User: The target is a bacterial glucosamine--fructose-6-phosphate aminotransferase, possibly just one domain of it: MLTLNKSLESWDTTEFKKVIKAELENLAKGTLPLQQATNQGGIVDDTNISALINHCSENETSMQIKVGIFFNEIVAGCNCDDDPASDNTYCELLVNIDKSSAETTFALI
The starting design is an 80-residue minibinder: SDDMVKMLVYLAKLLADDPELHRKISRIVRERRKVKTEKEKEQFGKTYGAELEQIGKQMKERGKSDKAQRLMEDILVQLQ

Co-folded model of the target and the binder:
């Protein structure tokens, strides 16, 4: 079960966007569902993502955050050079945080 | 590390098929790269916000992709 405890604790503060951005950017590799967001069928490189907080809303039980994610897509085999090509890519995720448990889910938009 | 530059550069890439709009965004990218302080970021929004809104209207009128239109909306939100 993934939880964003610091983000939940900061929800009603002016620091929320800074806190959730930091928690998202520090998630373990492979946590975000980025494979379906690639443009060229390449390999996801999520070691240095950038998260942008585009919209925040809530209901009685949860918070919903629309987040933009910049990540790199590694495309190999099309270049005769030794180095793979890296392409910066953007997608949007809907982040849902349960207010009682901090349980967090992600969906590509 | 400036997230606004990343967004604007990616928008320019998505507009590569429209030389007029690409040129407008590319100029705005160059101006954003000069921005260093939080006060300059606020001034950037005041200076370029209306032009970016107009570009967004042109993108919608010209039928640019949903991805490009959503990215422009996100850019405008971040300038608020």
């Amino acid at each position: 079960m993934l939880t964003l405890n610091k983000s939940l604790e900061s929800w009603d503060t002016t620091e929320f966007k800074k806190v959730i951005k930091a928690e998202l950017e520090n998630l373990a590799k492979g946590t975000l569902p980025l494979q379906q967001a690639t443009n060229q069928g390449g390999i996801v490189d999520d070691t240095n993502i950038s998260a942008l907080i585009n919209h925040c809303s809530e209901n009685e039980t949860s918070m919903q955050i629309k987040v933009g994610i910049f990540f790199n897509e590694i495309v190999a085999g099309c270049n005769c050079d030794d180095d793979p090509a890296s392409d910066n890519t953007y997608c949007e995720l809907l982040v849902n945080i349960d207010k009682s448990s901090a349980e967090t889910t992600f969906a590509l938009i | 590390s400036d997230d606004m530059v990343k967004m604007l550069v990616y928008l320019a890439k998505l507009l590569a098929d429209d030389p007029e709009l690409h040129r407008k965004i590319s100029r705005i990218v160059r101006e954003r790269r000069k921005v260093k302080t939080e006060k300059e970021k606020e001034q950037f929004g005041k200076t370029y916000g209306a032009e970016l809104e107009q570009i967004g209207k042109q993108m919608k009128e010209r039928g640019k992709s949903d991805k490009a239109q959503r990215l422009m909306e996100d850019i405008l939100v971040q300038l608020q």
Where do they meet?

Advisor: The binder's first and fourth helices lie against target strands that include Ser50 to Asn54, Phe70, Asp87 to Tyr90, and Glu92. The target's Lys21, in a helix, and Asn39, in a loop, also take part. Every structure and outcome discussed here is computed, not measured.

User: What does Met7Asn do in the binder's first helix?

Advisor: It is expected to hurt. Met7 rests against the target's Leu52 and Phe70, and with Asn the binder has no reliable placement. A short, polar amide is probably a poor cover for these hydrophobic side chains.

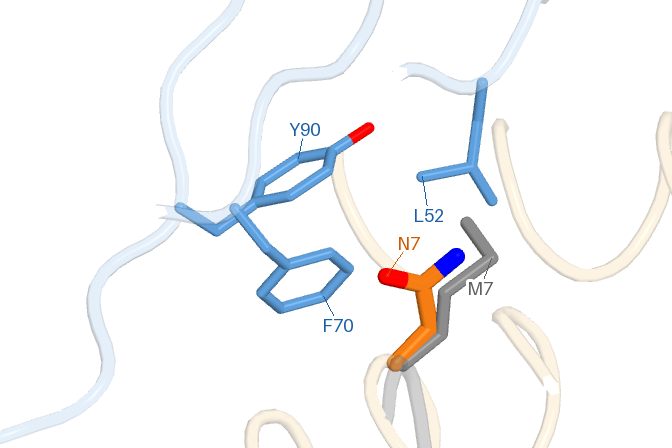
Met7Asn overlaid on the earlier pose near Leu52, Phe70 and Tyr90, with the old side chain gray, the new one orange and target residues blue. These views use one predicted model apiece and draw its polar contacts as dashes; a bond that most other predictions lack is treated as absent in the text.

User: Going back to the start, what about Lys6Ala + Val77His?

Advisor: The pair is expected to hurt. Lys6 hydrogen-bonds to the target's Ser50 and lies against Phe70, while Val77, in the fourth helix, touches the target's Asn54. The variant's position is uncertain. Alanine lacks lysine's reach and histidine may crowd Asn54, but this step cannot separate the two.

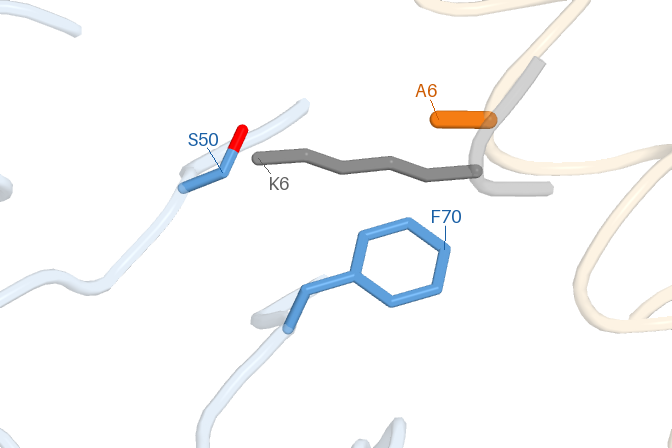
Lys6Ala beside the target's Ser50 and Phe70.

User: And Tyr10Pro?

Advisor: This change is expected to hurt, leaving no dependable model of the complex. Tyr10 sits against the target's Phe70 and Tyr90 and hydrogen-bonds to Asn39. Proline removes the aromatic ring and, lacking a backbone NH, probably disturbs the first helix.

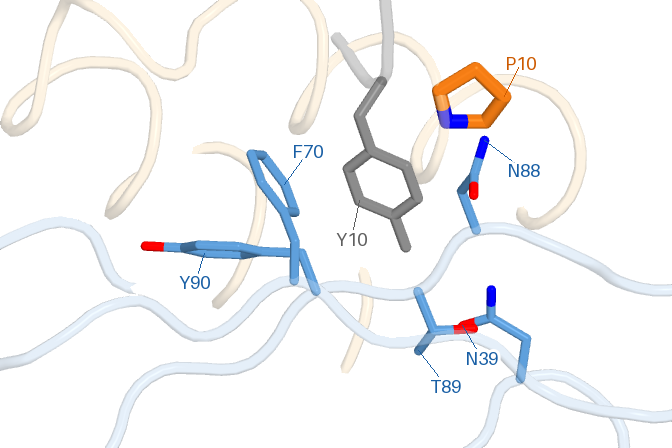
Tyr10Pro with the target's Asn39, Phe70 and Tyr90.

User: How does Asp74Lys fare in the fourth helix?

Advisor: It is expected to hurt. Asp74 hydrogen-bonds to the target's Asn54 and Tyr90, though it lies near the like charge of Glu92. Reversing the charge yields no convincing binding mode. Lysine may be too long here, and it cannot accept hydrogen bonds.

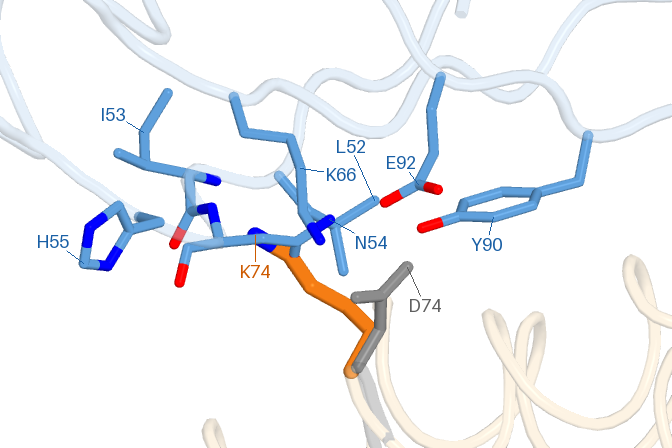
Asp74Lys overlaid on the earlier pose near the target's Asn54, Tyr90 and Glu92.

User: What happens with Tyr10Phe?

Advisor: It is expected to make little difference, so the starting design remains the baseline, the best so far. The hydrogen bond to the target's Asn39 goes, but the ring stays against Phe70 and Tyr90 and also meets Asn88 and Thr89. The binder's Asp74 gains packing with Tyr90. In this setting the ring seems to matter more than its hydroxyl.

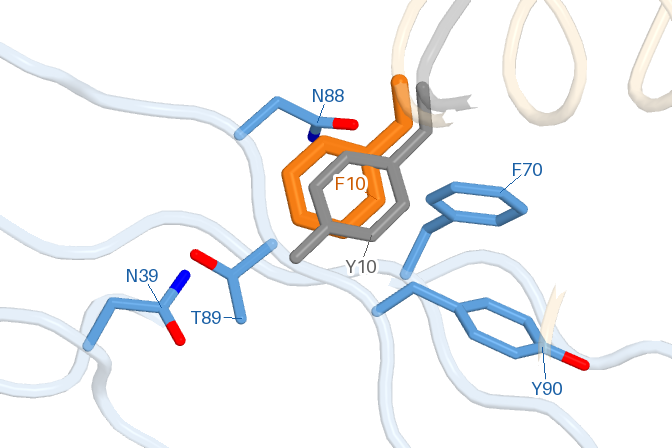
Tyr10Phe among the target's Asn39, Phe70, Asn88, Thr89 and Tyr90.

User: What about Arg70Tyr in the binder?

Advisor: That is expected to hurt. Arg70, in the fourth helix, forms a salt bridge with the target's Glu92, and the tyrosine variant cannot be placed with confidence. A neutral ring probably leaves that carboxylate without a suitable partner.

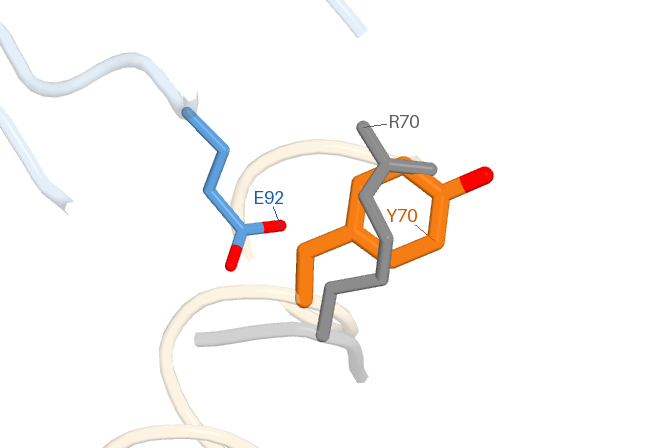
Arg70Tyr next to the target's Glu92.

User: And Asp3Pro, near the start of the first helix?

Advisor: Proline there is expected to hurt. Asp3 makes a salt bridge with the target's Lys21 and touches Leu52, whereas the variant settles into no clear arrangement. Helices often tolerate proline in their first turn, so the missing charge may be the bigger problem.

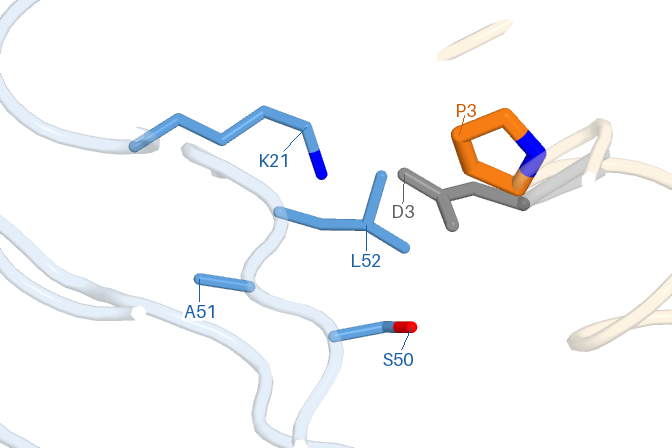
Asp3Pro near the target's Lys21, Ser50 and Leu52.

User: What does Leu71Arg do?

Advisor: It is expected to hurt. Leu71 gives the fourth helix a hydrophobic contact with the target's Tyr90, and with arginine the docking becomes unreliable. Although the target's Glu92 is nearby, a long, charged side chain apparently suits this spot poorly.

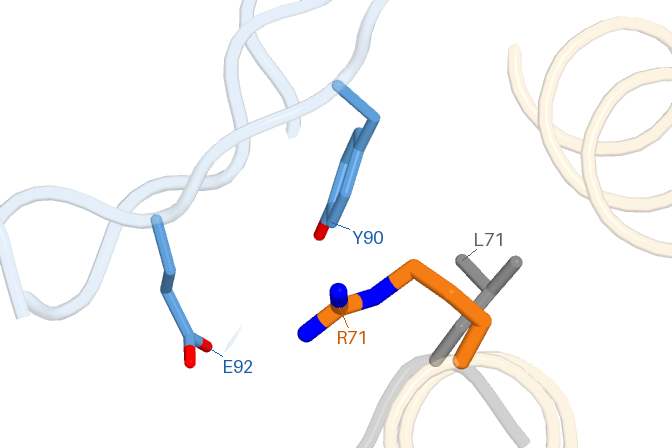
Leu71Arg with the target's Tyr90 and Glu92.

User: How about Asp74Ser + Gln78His?

Advisor: Together they are expected to help, and this design becomes the baseline. Ser74 keeps the hydrogen bond to the target's Asn54, gives up the one to Tyr90, and puts no negative charge beside Glu92. His78 retains glutamine's hydrogen bonds to Asn54 and the Ile53 backbone, while its packing shifts from Leu52 to Ile53.

Elsewhere, the binder's Tyr10 and Lys67 let go of the target's Asn39, and Lys67 bonds to the Tyr90 backbone. Relief of repulsion is a plausible explanation, but this step alone cannot credit either change.

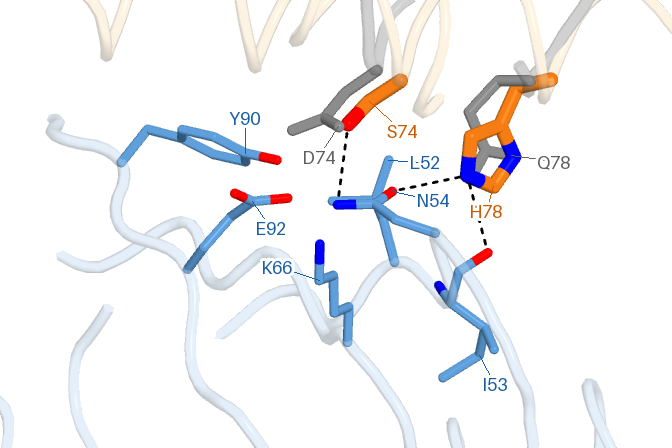
Asp74Ser + Gln78His near the target's Leu52, Ile53, Asn54, Tyr90 and Glu92.

User: From that baseline, what does His78Val do?

Advisor: It is expected to hurt, and the binder's position becomes doubtful. Valine's side chain cannot make histidine's hydrogen bonds to the target's Asn54 and Ile53 backbone. The exposed backbone of a strand probably needs a polar partner with enough reach.

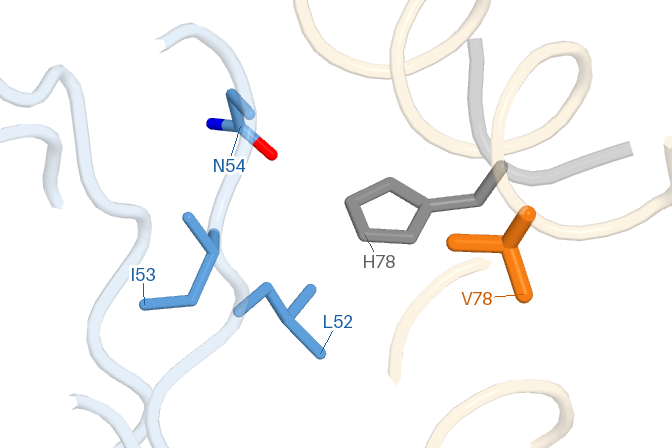
His78Val beside the target's Leu52, Ile53 and Asn54.

User: And Leu71Val?

Advisor: This one is expected to help, and Val71 joins the baseline. Like leucine, it leans on the target's Tyr90, and the binder's Lys67 regains its hydrogen bond to Asn39. A smaller hydrophobic group may let the helix settle more comfortably.

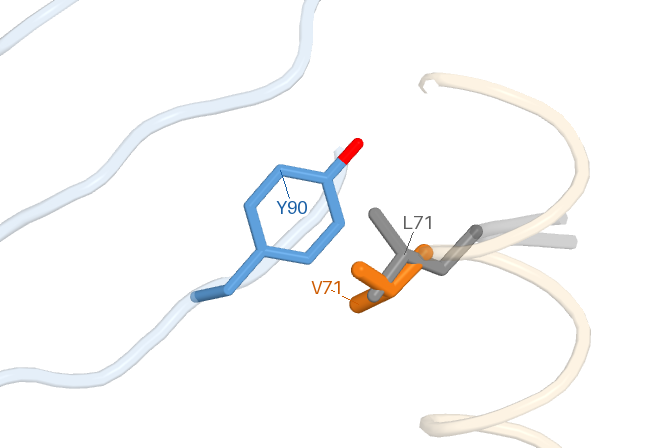
Leu71Val against the target's Tyr90.

User: What comes of Asp3Met?

Advisor: It is expected to hurt. Methionine spreads over the target's Ser50, Leu52 and Phe70, but the salt bridge to Lys21 disappears. The binder's Arg70 also stops sitting near the like charge of the target's Lys66. Neither that relief nor the added packing seems to repay the lost ion pair, which fits the proline result.

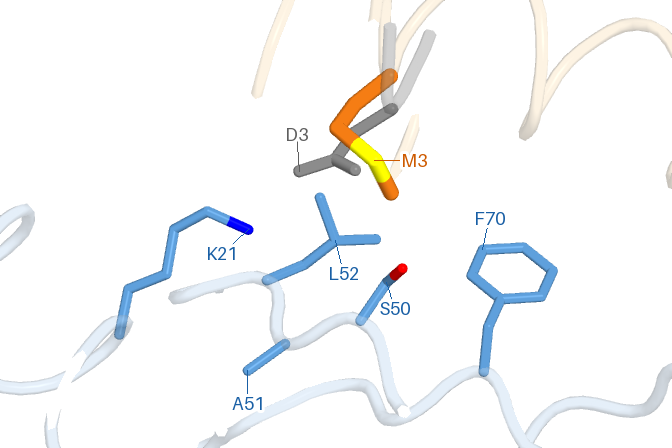
Asp3Met among the target's Lys21, Ser50, Leu52 and Phe70.

User: What if position 74 goes back, with Ser74Asp?

Advisor: The reversal is expected to hurt. Serine simply hydrogen-bonds to the target's Asn54. Aspartate adds a bond to Tyr90 and packing against both residues, but brings negative charge back beside Glu92, and the binder's His78 loses its bond to the Ile53 backbone. This step isolates position 74 and suggests that a small, neutral residue fits better despite touching less.

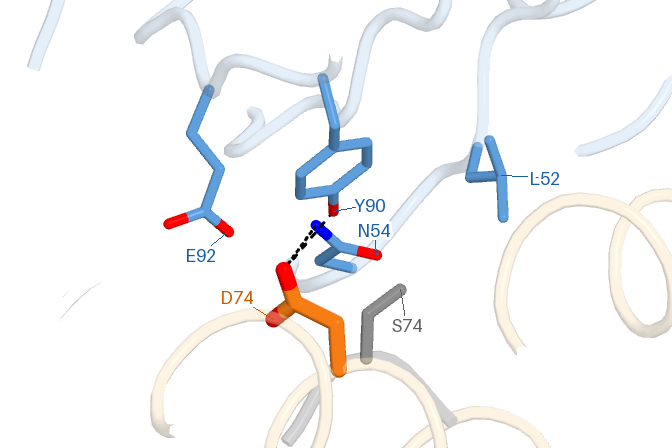
Ser74Asp near the target's Asn54, Tyr90 and Glu92.

User: And reverting position 78, with His78Gln?

Advisor: Glutamine is expected to help, so it returns to the baseline. In this comparison both residues touch the target's Leu52 and hydrogen-bond to Asn54 and the Ile53 backbone, so the local contacts do not explain the gain. Farther away, the binder's Asp3 picks up a bond to Ser50, and its Arg70 is no longer close to the target's Lys66. Taken with the previous step, this suggests that Ser74 drove the earlier paired gain.

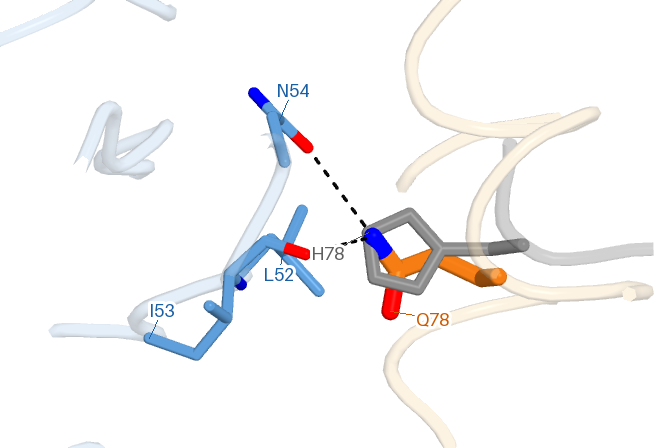
His78Gln with the target's Leu52, Ile53 and Asn54.

User: What does Glu61Arg do in the third helix?

Advisor: It is expected to help, and Arg61 is carried forward. Neither side chain makes a lasting contact with the target, so the interface offers no explanation. An effect on the binder's own fold or overall charge is possible, but speculative.

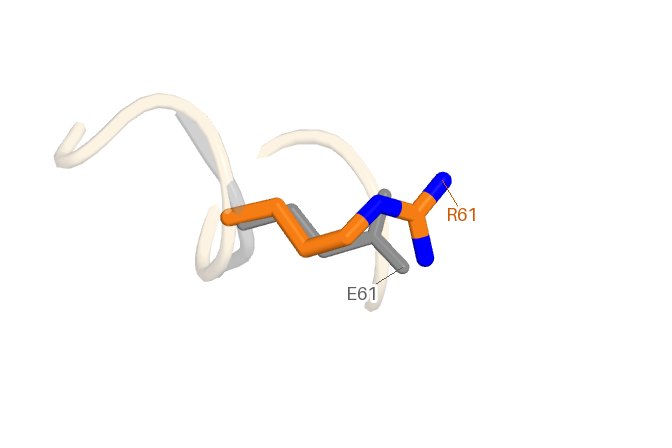
Glu61Arg, with no target residue close enough to be drawn.

User: How does Asp3Met + Lys6Gln compare?

Advisor: The combination is expected to hurt badly. Asp3, although near the target's Glu25, pairs with Lys21 and hydrogen-bonds to Ser50; Met3 offers only packing on Ser50, Leu52 and Phe70. Lys6 bonds to Ser50 and lies along Phe70, whereas Gln6 merely grazes Ser50. This end of the helix probably loses its polar anchors. Asp3Met is unfavorable alone on an earlier baseline, but the share due to Lys6Gln is unknown.

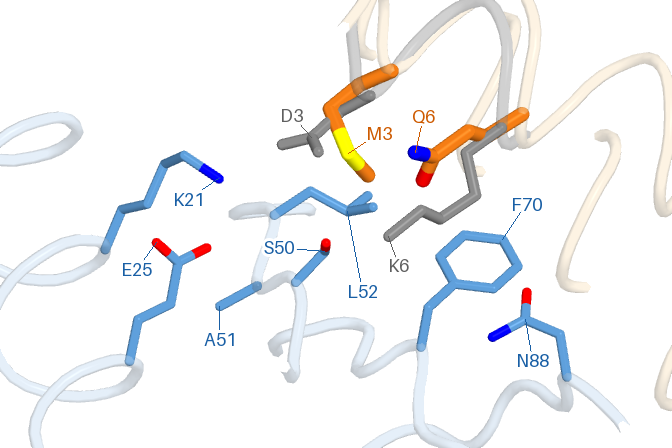
Asp3Met + Lys6Gln near the target's Lys21, Glu25, Ser50, Leu52 and Phe70.

User: And Tyr10Phe + Ser74Asp?

Advisor: These are expected to hurt by a wide margin. In this baseline Tyr10 hydrogen-bonds to the target's Thr89. Phe10 loses that bond and the contact with Asn88, while staying against Phe70, Thr89 and Tyr90. Asp74 trades serine's bond to Asn54 for one to Tyr90 and again sits near Glu92.

The binder's Lys13 gains a bond to the Asn88 backbone, but its Asp3 loses Ser50 and its Arg70 approaches the target's Lys66. Aspartate's earlier result makes it a suspect, though the tyrosine hydroxyl may also matter more now.

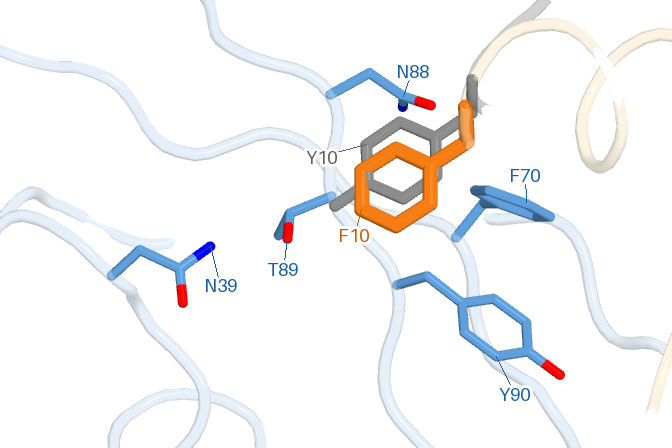
Tyr10Phe among the target's Phe70, Asn88, Thr89 and Tyr90.

User: Which design comes out best overall?

Advisor: The one carrying Glu61Arg + Leu71Val + Asp74Ser: SDDMVKMLVYLAKLLADDPELHRKISRIVRERRKVKTEKEKEQFGKTYGAELEQIGKQMKRRGKSDKAQRVMESILVQLQ
It is expected to bind far better than the start, and its interface is modelled with confidence.

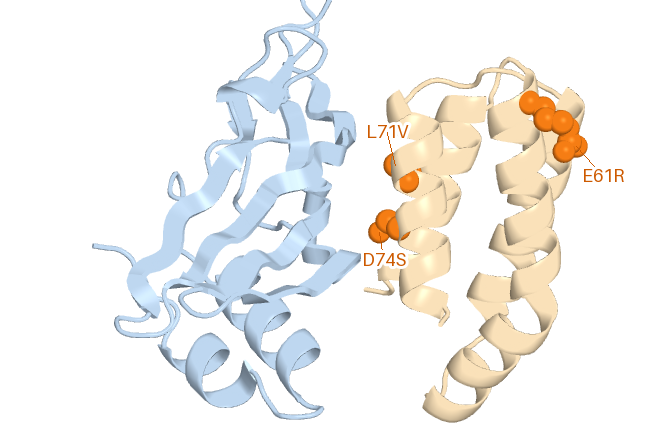
The final complex, with the target pale blue, the binder pale orange and the side chains that differ from the start as orange spheres.

User: So what does this target want from a binder?

Advisor: On the binder's first helix, the predictions favor hydrophobic cover for the target's Leu52, Phe70 and Tyr90, supplied by Met7 and an aromatic ring at position 10, with tyrosine the safer choice. Around these, Asp3 pairs with the target's Lys21, and Lys6 reaches Ser50. Lys13 pairs with the target's Asp87, though no step tests it.

On the fourth helix, they favor Arg70 beside the target's Glu92, a compact hydrophobic Val71 against Tyr90, a small, neutral Ser74 bonding to Asn54, and Gln78 bonding to Asn54 and the Ile53 backbone. The binder's Lys67 and Val77 add contacts whose individual worth is untested, and Arg61 is favored for unclear reasons.

The predictions argue against proline at positions 3 or 10, a short polar residue at 7, tyrosine at 70, arginine at 71, either charge at 74, and trading the polar bonds at 3 or 78 for a hydrophobic side chain.